The starting design is a 74-residue minibinder that rests its second and third helices and its C-terminal tail against a NodB homology domain-containing protein from Flavobacteriaceae. All structures and effects on binding are computed, not measured.

Target sequence: MLTVSNYHYIRENFGAPFPSIFGVTPASFEKQIVLLKTTGKFISPDYLTDNLDFILNSADNYILITFDDGLREQYEVAKPILDKHNIKALYFINSINHIEKEVSLVHKIHLVRSQTEPKILLEYIETKLSDCDVKLSENEKQKAVSYYIYDDFNSACLKYLLNFKLTSIQLKNVIDSLFSDKFDSEKIGTDLYMNHQQLQDLANGNMLGSHSHSHFALGLLSPKAIENEMSKTIQFLNSFKENANLTISYPYGTKEACLSPVPQTAAALGHKIGFTMERGSNVSGADKLLLKRFDCNDLLGGKDFKN

Starting binder sequence: MMTAEELIEAALARIPESGRDIIKGRARYFMRQREEQDGGEEEEEELLASLRRLLAEYEEAANNGDLSPEDFFF

Folding the sequences together gives this model.
Amino acid sequence: MLTVSNYHYIRENFGAPFPSIFGVTPASFEKQIVLLKTTGKFISPDYLTDNLDFILNSADNYILITFDDGLREQYEVAKPILDKHNIKALYFINSINHIEKEVSLVHKIHLVRSQTEPKILLEYIETKLSDCDVKLSENEKQKAVSYYIYDDFNSACLKYLLNFKLTSIQLKNVIDSLFSDKFDSEKIGTDLYMNHQQLQDLANGNMLGSHSHSHFALGLLSPKAIENEMSKTIQFLNSFKENANLTISYPYGTKEACLSPVPQTAAALGHKIGFTMERGSNVSGADKLLLKRFDCNDLLGGKDFKN
Amino acid sequence: MMTAEELIEAALARIPESGRDIIKGRARYFMRQREEQDGGEEEEEELLASLRRLLAEYEEAANNGDLSPEDFFF
Repeated sequence: MLTVSNYHYIRENFGAPFPSIFGVTPASFEKQIVLLKTTGKFISPDYLTDNLDFILNSADNYILITFDDGLREQYEVAKPILDKHNIKALYFINSINHIEKEVSLVHKIHLVRSQTEPKILLEYIETKLSDCDVKLSENEKQKAVSYYIYDDFNSACLKYLLNFKLTSIQLKNVIDSLFSDKFDSEKIGTDLYMNHQQLQDLANGNMLGSHSHSHFALGLLSPKAIENEMSKTIQFLNSFKENANLTISYPYGTKEACLSPVPQTAAALGHKIGFTMERGSNVSGADKLLLKRFDCNDLLGGKDFKN
Repeated sequence: MMTAEELIEAALARIPESGRDIIKGRARYFMRQREEQDGGEEEEEELLASLRRLLAEYEEAANNGDLSPEDFFF
């Protein structure tokens, strides 16, 4: 049985007036690693790729740590903690952050939301895109509240706008403008993501995998665009080390994001293993291109864990 | 040949009522995304085949109680 715990941000706090994204603190991360040792055996990326059939058919629980988004703190903060415990993780990176030196749209949104009250951000988007008819109707506001029951009114409306109304291109245009006004894009791109030496070190240890190029939900793309997203990242990873055991984690990891032909394209391009965010452990008969992962918060020692 | 809207309505009929509004909104979002990205260059048959696959995934999720609006965001 394979159980995967997936992580993104590893930091004390975001130091922001409007914190909307919460990472795992370094202390909570190490506490969870210690607790997870009681539930199974940690494995390396090399052990995973060499023994996947055995792992899936075993009654024993094997635990893999994965990271998405290529965040520098995963190397500088999380990796030293894992090294102390003799654990090797798999780090999934986007190539856009390095080839085009661009901050991923999702991280621009996190940073902008951290500095901007939800109501002000909502009004800014509606004003900036006023010719695109993106203003929420009263019916749409009622839907937003009914969908996002744990959020305040303005946050629920913002989520609805992002998930149901704006296209990625519309969102990118307005967020890019706001991000450039509030942040130094070059400095953020340098500070947020792993550098070339860190990527090379991880590549030498067989700890790198693909998170595609642009962090799009791949299932929303045409078949040709899916192939292009995957091919760009493969080429980038191969610049550090040729790897016969290519792995991928699909951005967002939802059923929508992993919709056919996404896993078939991954296989055709040489990926041996693909990870979703479908909750669960992996057992005999699992699709190796659609392996399940837990958000770390849902596992033992996580903030959302339930007995 | 069915239209995108006819495909959506047919799928909604097989889904619990509580999930229909979310799926309708998200399926229409999918269509807008594909049309905007490709500038209309994608063949209609391929686009509609993708929509059928998407709707089948939503139908399964809804009938298994796994459909949540929190799952549609990056």

The binder's second helix crosses target Phe164 and Leu220, with salt bridges from Asp21 to target Lys143 and from Arg26 to target Glu256. Its third helix lies against target Lys255 and Leu259, and its tail ends in Phe72, Phe73 and Phe74. Each candidate is made from, and compared with, the incumbent, the best design so far. Residues belong to the binder unless marked as the target's.

The Phe73→Tyr variant is predicted to gain affinity and becomes the incumbent. Tyr73 keeps the backbone hydrogen bond to target Asn163, settles against target Ala217 and Tyr252, and adds hydrogen bonds to target Thr254 and Glu256. A ring tipped with a hydroxyl plausibly suits this partly polar site.

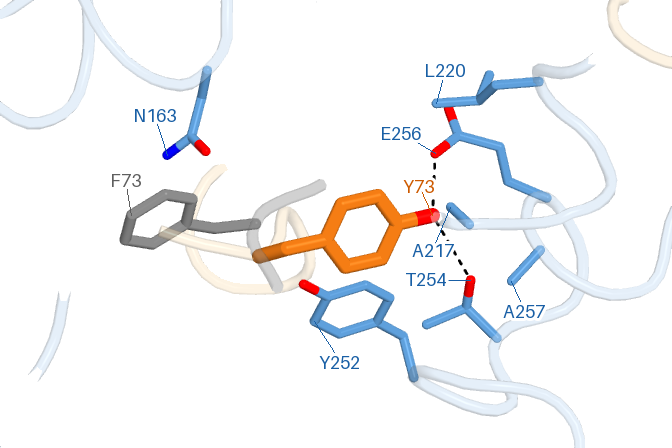
Phe73→Tyr, with the old side chain in gray, the new in orange, and target residues including Thr254 and Glu256 in blue. In every panel, a dashed line is a polar contact in that particular model; some don't hold up in repeat predictions, and the text doesn't count them.

When Gln37→Asp is introduced, predicted binding is essentially unchanged, and the incumbent stays. Aspartate gives up a hydrogen bond to the backbone of target Leu220 but makes a further one to target Ser222, apparently an even trade.

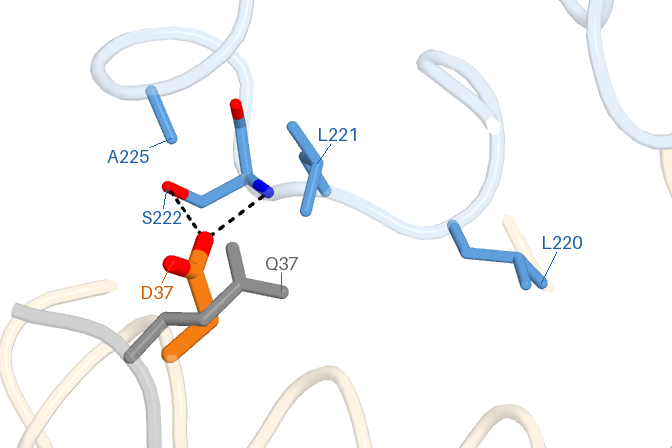
Gln37→Asp beside target Leu220, Leu221 and Ser222.

The candidate carrying Phe72→Gln and Phe74→Ala is predicted to bind far less tightly than the incumbent. Position 72 leaves target Asn163, Phe164 and Glu256 for target Tyr252. Where Phe74 nestled against target Ile109, Leu162 and Leu171, alanine only grazes the site. Lost hydrophobic contact is a likely cause, though the two mutations cannot be separated.

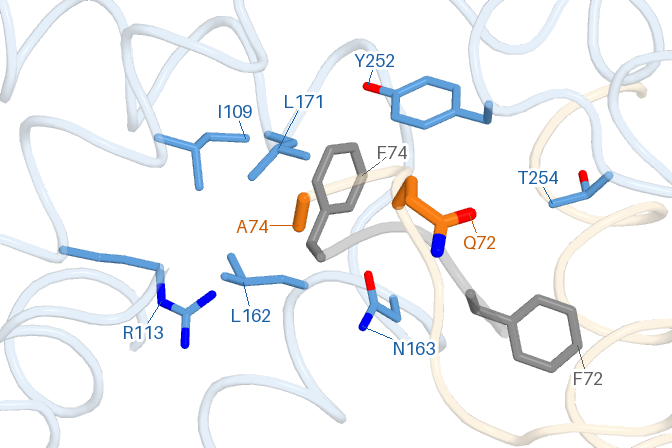
Phe72→Gln and Phe74→Ala with target Ile109, Leu162, Leu171 and Tyr252.

With Arg26→Glu and Asp38→Glu in place, the binder is expected to bind far more loosely. It cannot be placed reliably, so its new contacts are unknown. Arg26 paired with target Glu256, and reversing its charge could create repulsion, but Asp38's hydrogen bond to target Ser222 may also matter.

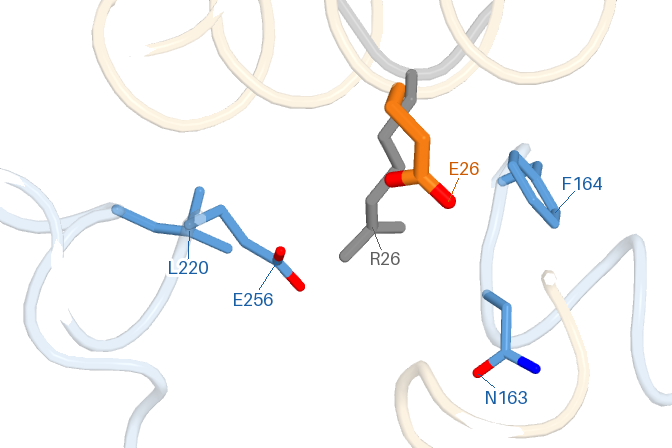
Arg26→Glu with target Asn163, Phe164 and Glu256.

Variant Glu36→Arg shows a computed loss in affinity. Glutamate hydrogen-bonded to target Thr167 and touched target Ile169, whereas arginine merely leans on the threonine. This spot, at the start of a target helix, may prefer a hydrogen-bond acceptor to a positive charge.

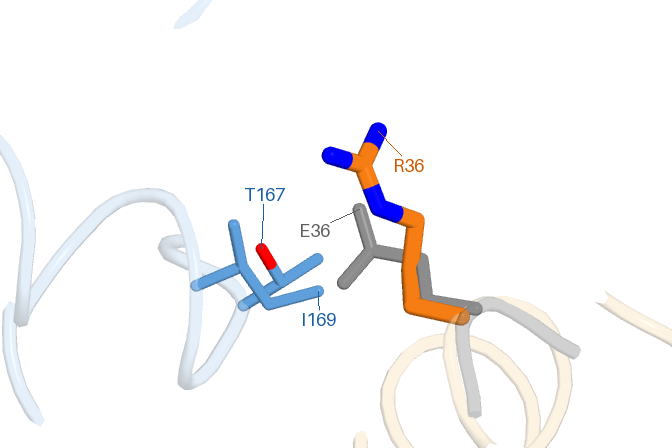
Glu36→Arg beside target Thr167 and Ile169.

The variant combining Asp21→Glu and Phe74→Leu loses predicted affinity. Glu21 retains the salt bridge to target Lys143 but not the hydrogen bond to target Tyr147. Leu74 lies against target Tyr252 instead of the phenylalanine's hydrophobic patch, and Pro69 and Tyr73 lose hydrogen bonds, suggesting a shifted tail.

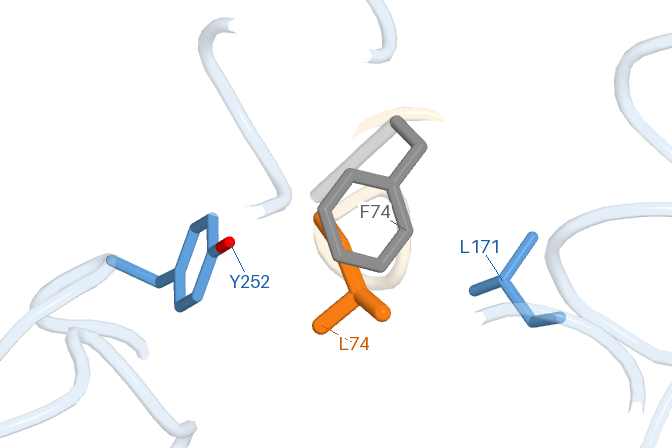
Phe74→Leu near target Leu171 and Tyr252, with the old binder laid onto the new pose.

When Phe30→His and Gln33→Tyr are introduced, modelled binding weakens. His30 stays against target Leu220 and gains a hydrogen bond to target Glu256, while Tyr58 loses its own to that residue. Tyr33 replaces a hydrogen bond to target Ser168 with simple contact there and at target Leu220. Either rearrangement could be responsible.

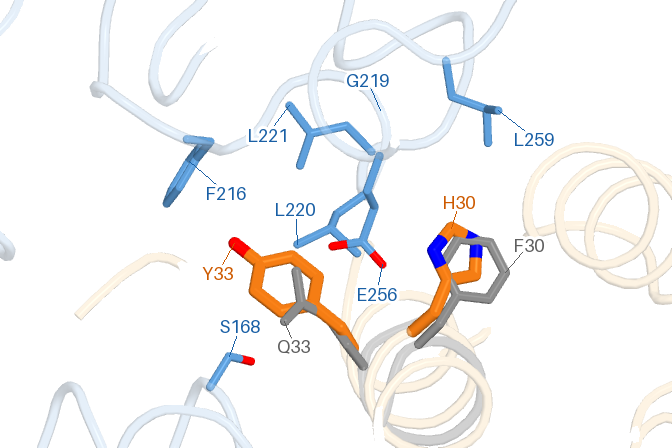
Phe30→His and Gln33→Tyr with target Ser168, Leu220 and Glu256.

The candidate with Glu36→Met and Glu46→Leu is predicted to bind less tightly than the incumbent. Methionine preserves contact with target Thr167 and Ile169 but, like arginine, loses the hydrogen bond, which again suggests that this bond is useful. Position 46 has no stable target contact in either form, although an indirect effect is possible.

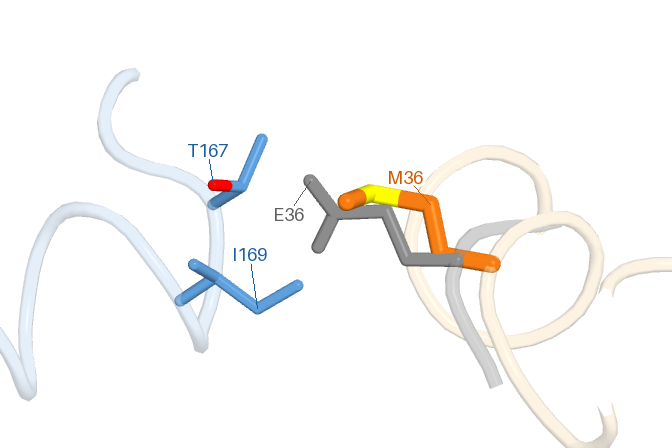
Glu36→Met beside target Thr167 and Ile169.

Once Phe74→Met is made, the binder is expected to hold the target more loosely. Methionine keeps the backbone hydrogen bonds to target Arg113 and Asn163 and still meets target Ile109 and Leu162, but no longer target Leu171. A flexible chain probably fills this patch less well than a broad, rigid ring.

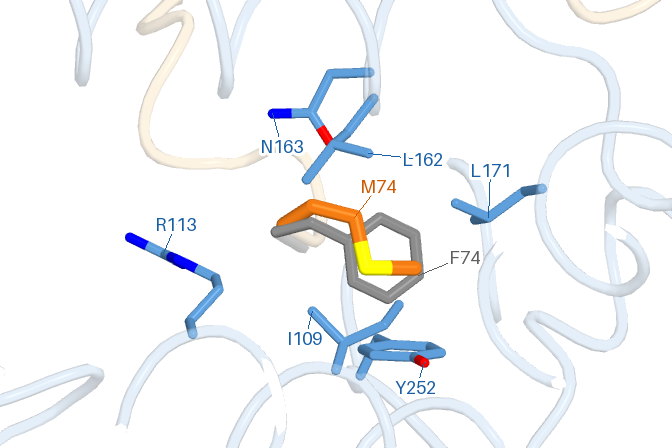
Phe74→Met among target Ile109, Leu162 and Leu171.

The variant with Glu70→Phe and Phe74→Ser shows a large computed loss in affinity. Phe70 forfeits the salt bridge to target Lys159 and only brushes the surface. The small, polar Ser74 leaves the hydrophobic patch for that same lysine. The tail appears to lose anchoring at both positions.

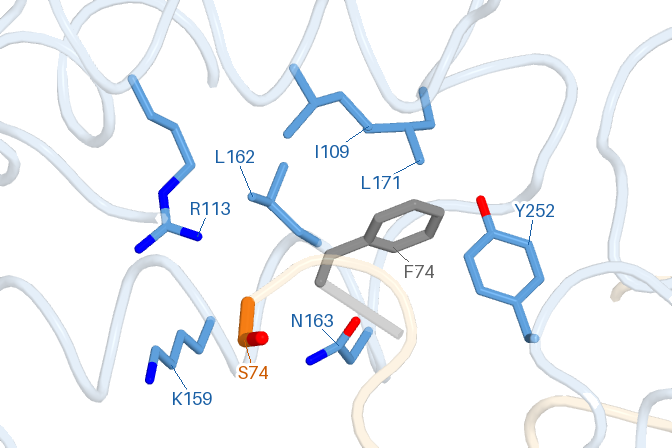
Phe74→Ser with target Ile109, Lys159, Leu162 and Leu171.

The Tyr29→Ile and Arg34→Glu variant is predicted to lose a great deal of affinity, and its position on the target is uncertain. In the incumbent, Tyr29 lies against target Phe164, and Arg34 against target Leu221 and Ser222. Removing the ring or reversing the charge could each unseat the helix, but no reliable contacts distinguish these explanations.

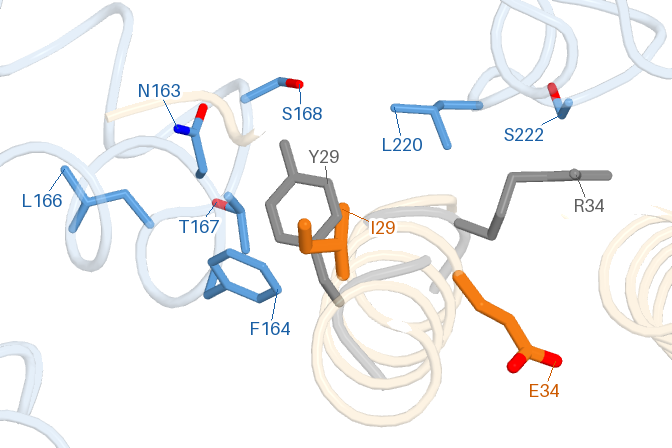
Tyr29→Ile and Arg34→Glu laid onto the earlier design's pose, near target Phe164, Leu220 and Ser222.

Introducing Gln33→Asn and Gln37→Leu leaves predicted binding essentially unchanged, and neither is kept. Asn33 still hydrogen-bonds to target Ser168 and also reaches its backbone. Leu37 exchanges hydrogen bonds to the backbone of target Leu220 and Ser222 for nonpolar contact with target Ile169, so gains and losses may cancel.

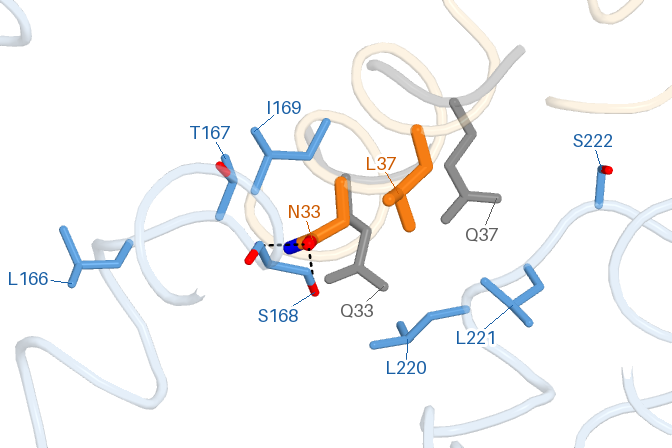
Gln33→Asn and Gln37→Leu with target Ser168, Ile169 and Ser222.

The candidate bearing Gln33→Glu and Tyr73→Phe is predicted to bind about as tightly as the incumbent, which is retained. Phe73 loses the hydrogen bonds to target Thr254 and Glu256, while Glu33 adds one to the backbone of target Ser168. Since tyrosine alone was favored earlier, Glu33 may be compensating, but it is not tested separately.

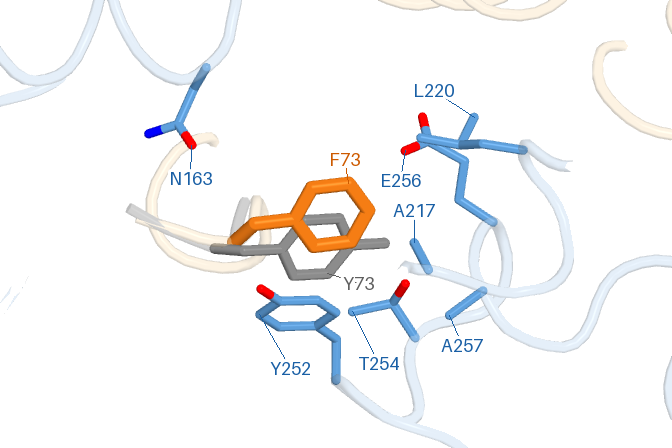
Tyr73→Phe with target Ala217, Tyr252, Thr254 and Glu256.

With Glu57→Leu and Pro69→Ala in place, the binder is expected to bind more tightly, and both mutations enter the incumbent. Leu57 keeps contact with target Lys255 and extends to target Glu256, where removing a nearby negative charge may help. Ala69 preserves proline's contacts with target Tyr147 and Tyr148 and adds target Phe164. Neither mutation can be credited alone.

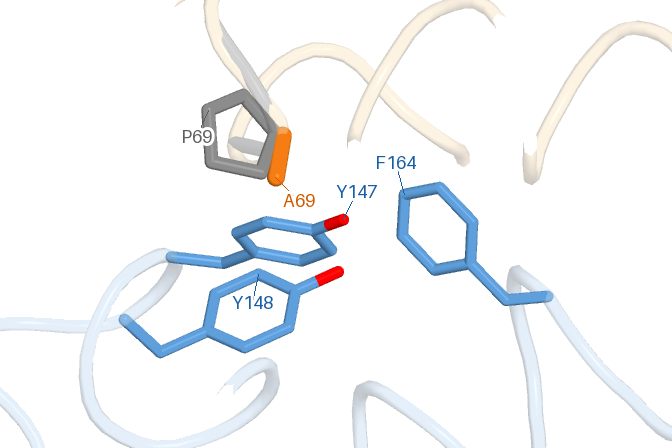
Pro69→Ala beside target Tyr147, Tyr148 and Phe164.

The variant with Leu7→Ile and Gly25→Asp shows a computed gain in affinity and becomes the incumbent. Glycine scarcely reached target Phe164, whereas aspartate rests against it, forms a salt bridge with target Lys143, and hydrogen-bonds to target Tyr147 and Tyr160. Position 7 makes no lasting target contact, so Asp25 is the likelier contributor, though its effect is not isolated.

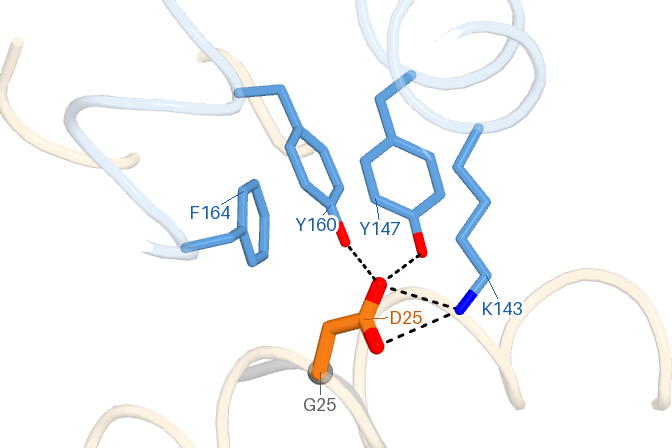
Gly25→Asp among target Lys143, Tyr147, Tyr160 and Phe164.

The Gln33→Leu variant keeps its predicted affinity and does not displace the incumbent. Leucine gives up the hydrogen bonds to target Ser168 but spreads onto target Thr167 and Leu220. The added packing seems to offset the lost polar contacts.

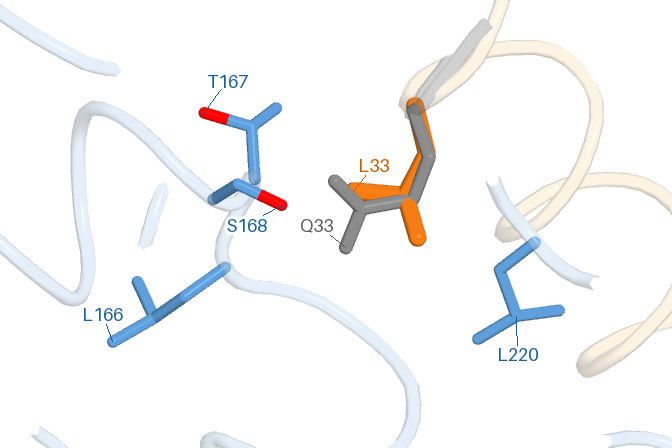
Gln33→Leu beside target Thr167, Ser168 and Leu220.

When Ile22→Met is introduced, modelled binding remains about the same, and isoleucine is retained. Both side chains lie against target Tyr147 and Phe164, and the backbone hydrogen bond to that tyrosine persists, so either hydrophobic shape appears adequate.

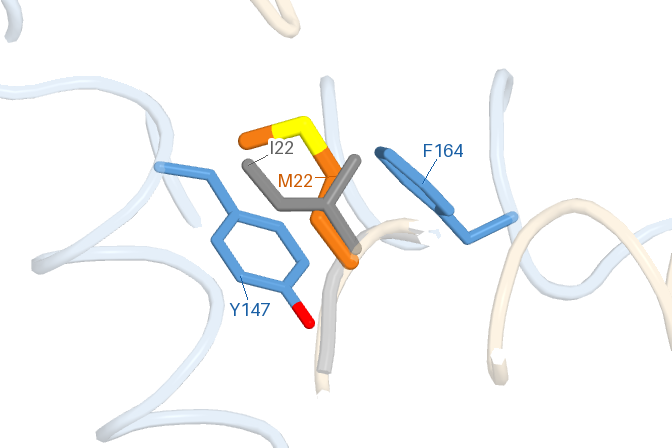
Ile22→Met beside target Tyr147 and Phe164.

The best design overall carries Leu7→Ile, Gly25→Asp, Glu57→Leu, Pro69→Ala and Phe73→Tyr. It is predicted to bind far better than the starting design, and its interface is modelled with confidence.

Final binder sequence: MMTAEEIIEAALARIPESGRDIIKDRARYFMRQREEQDGGEEEEEELLASLRRLLALYEEAANNGDLSAEDFYF

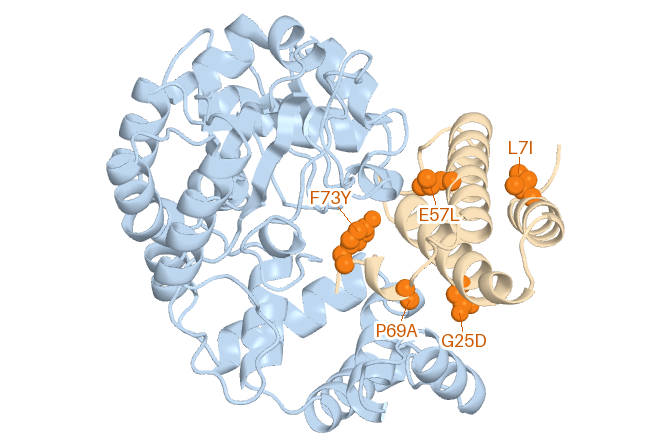
The final complex, with the target in pale blue, the binder in pale orange, and side chains that differ from the start as orange spheres.

For this target, the predictions favor an aromatic tail. Phenylalanine suits position 74, against target Ile109, Leu162 and Leu171: every candidate replacing it fares worse, although only methionine is tested alone. Tyrosine is preferred at 73, where it can hydrogen-bond to target Thr254 and Glu256. Along the second helix, the predictions favor glutamate at 36, beside target Thr167, and accept either isoleucine or methionine at 22. Paired mutations support aspartate at 25, facing target Lys143, Tyr147 and Tyr160, as well as leucine at 57 together with alanine at 69. Positions 33 and 37 tolerate several polar and aliphatic side chains.

The changes to avoid are those that remove the ring at 74 or the hydrogen bond at 36. On the less certain evidence of paired mutations, the predictions also argue against reversing the charge of Arg26 or Arg34, giving up Glu70's salt bridge, or replacing Tyr29, Phe30 or Phe72.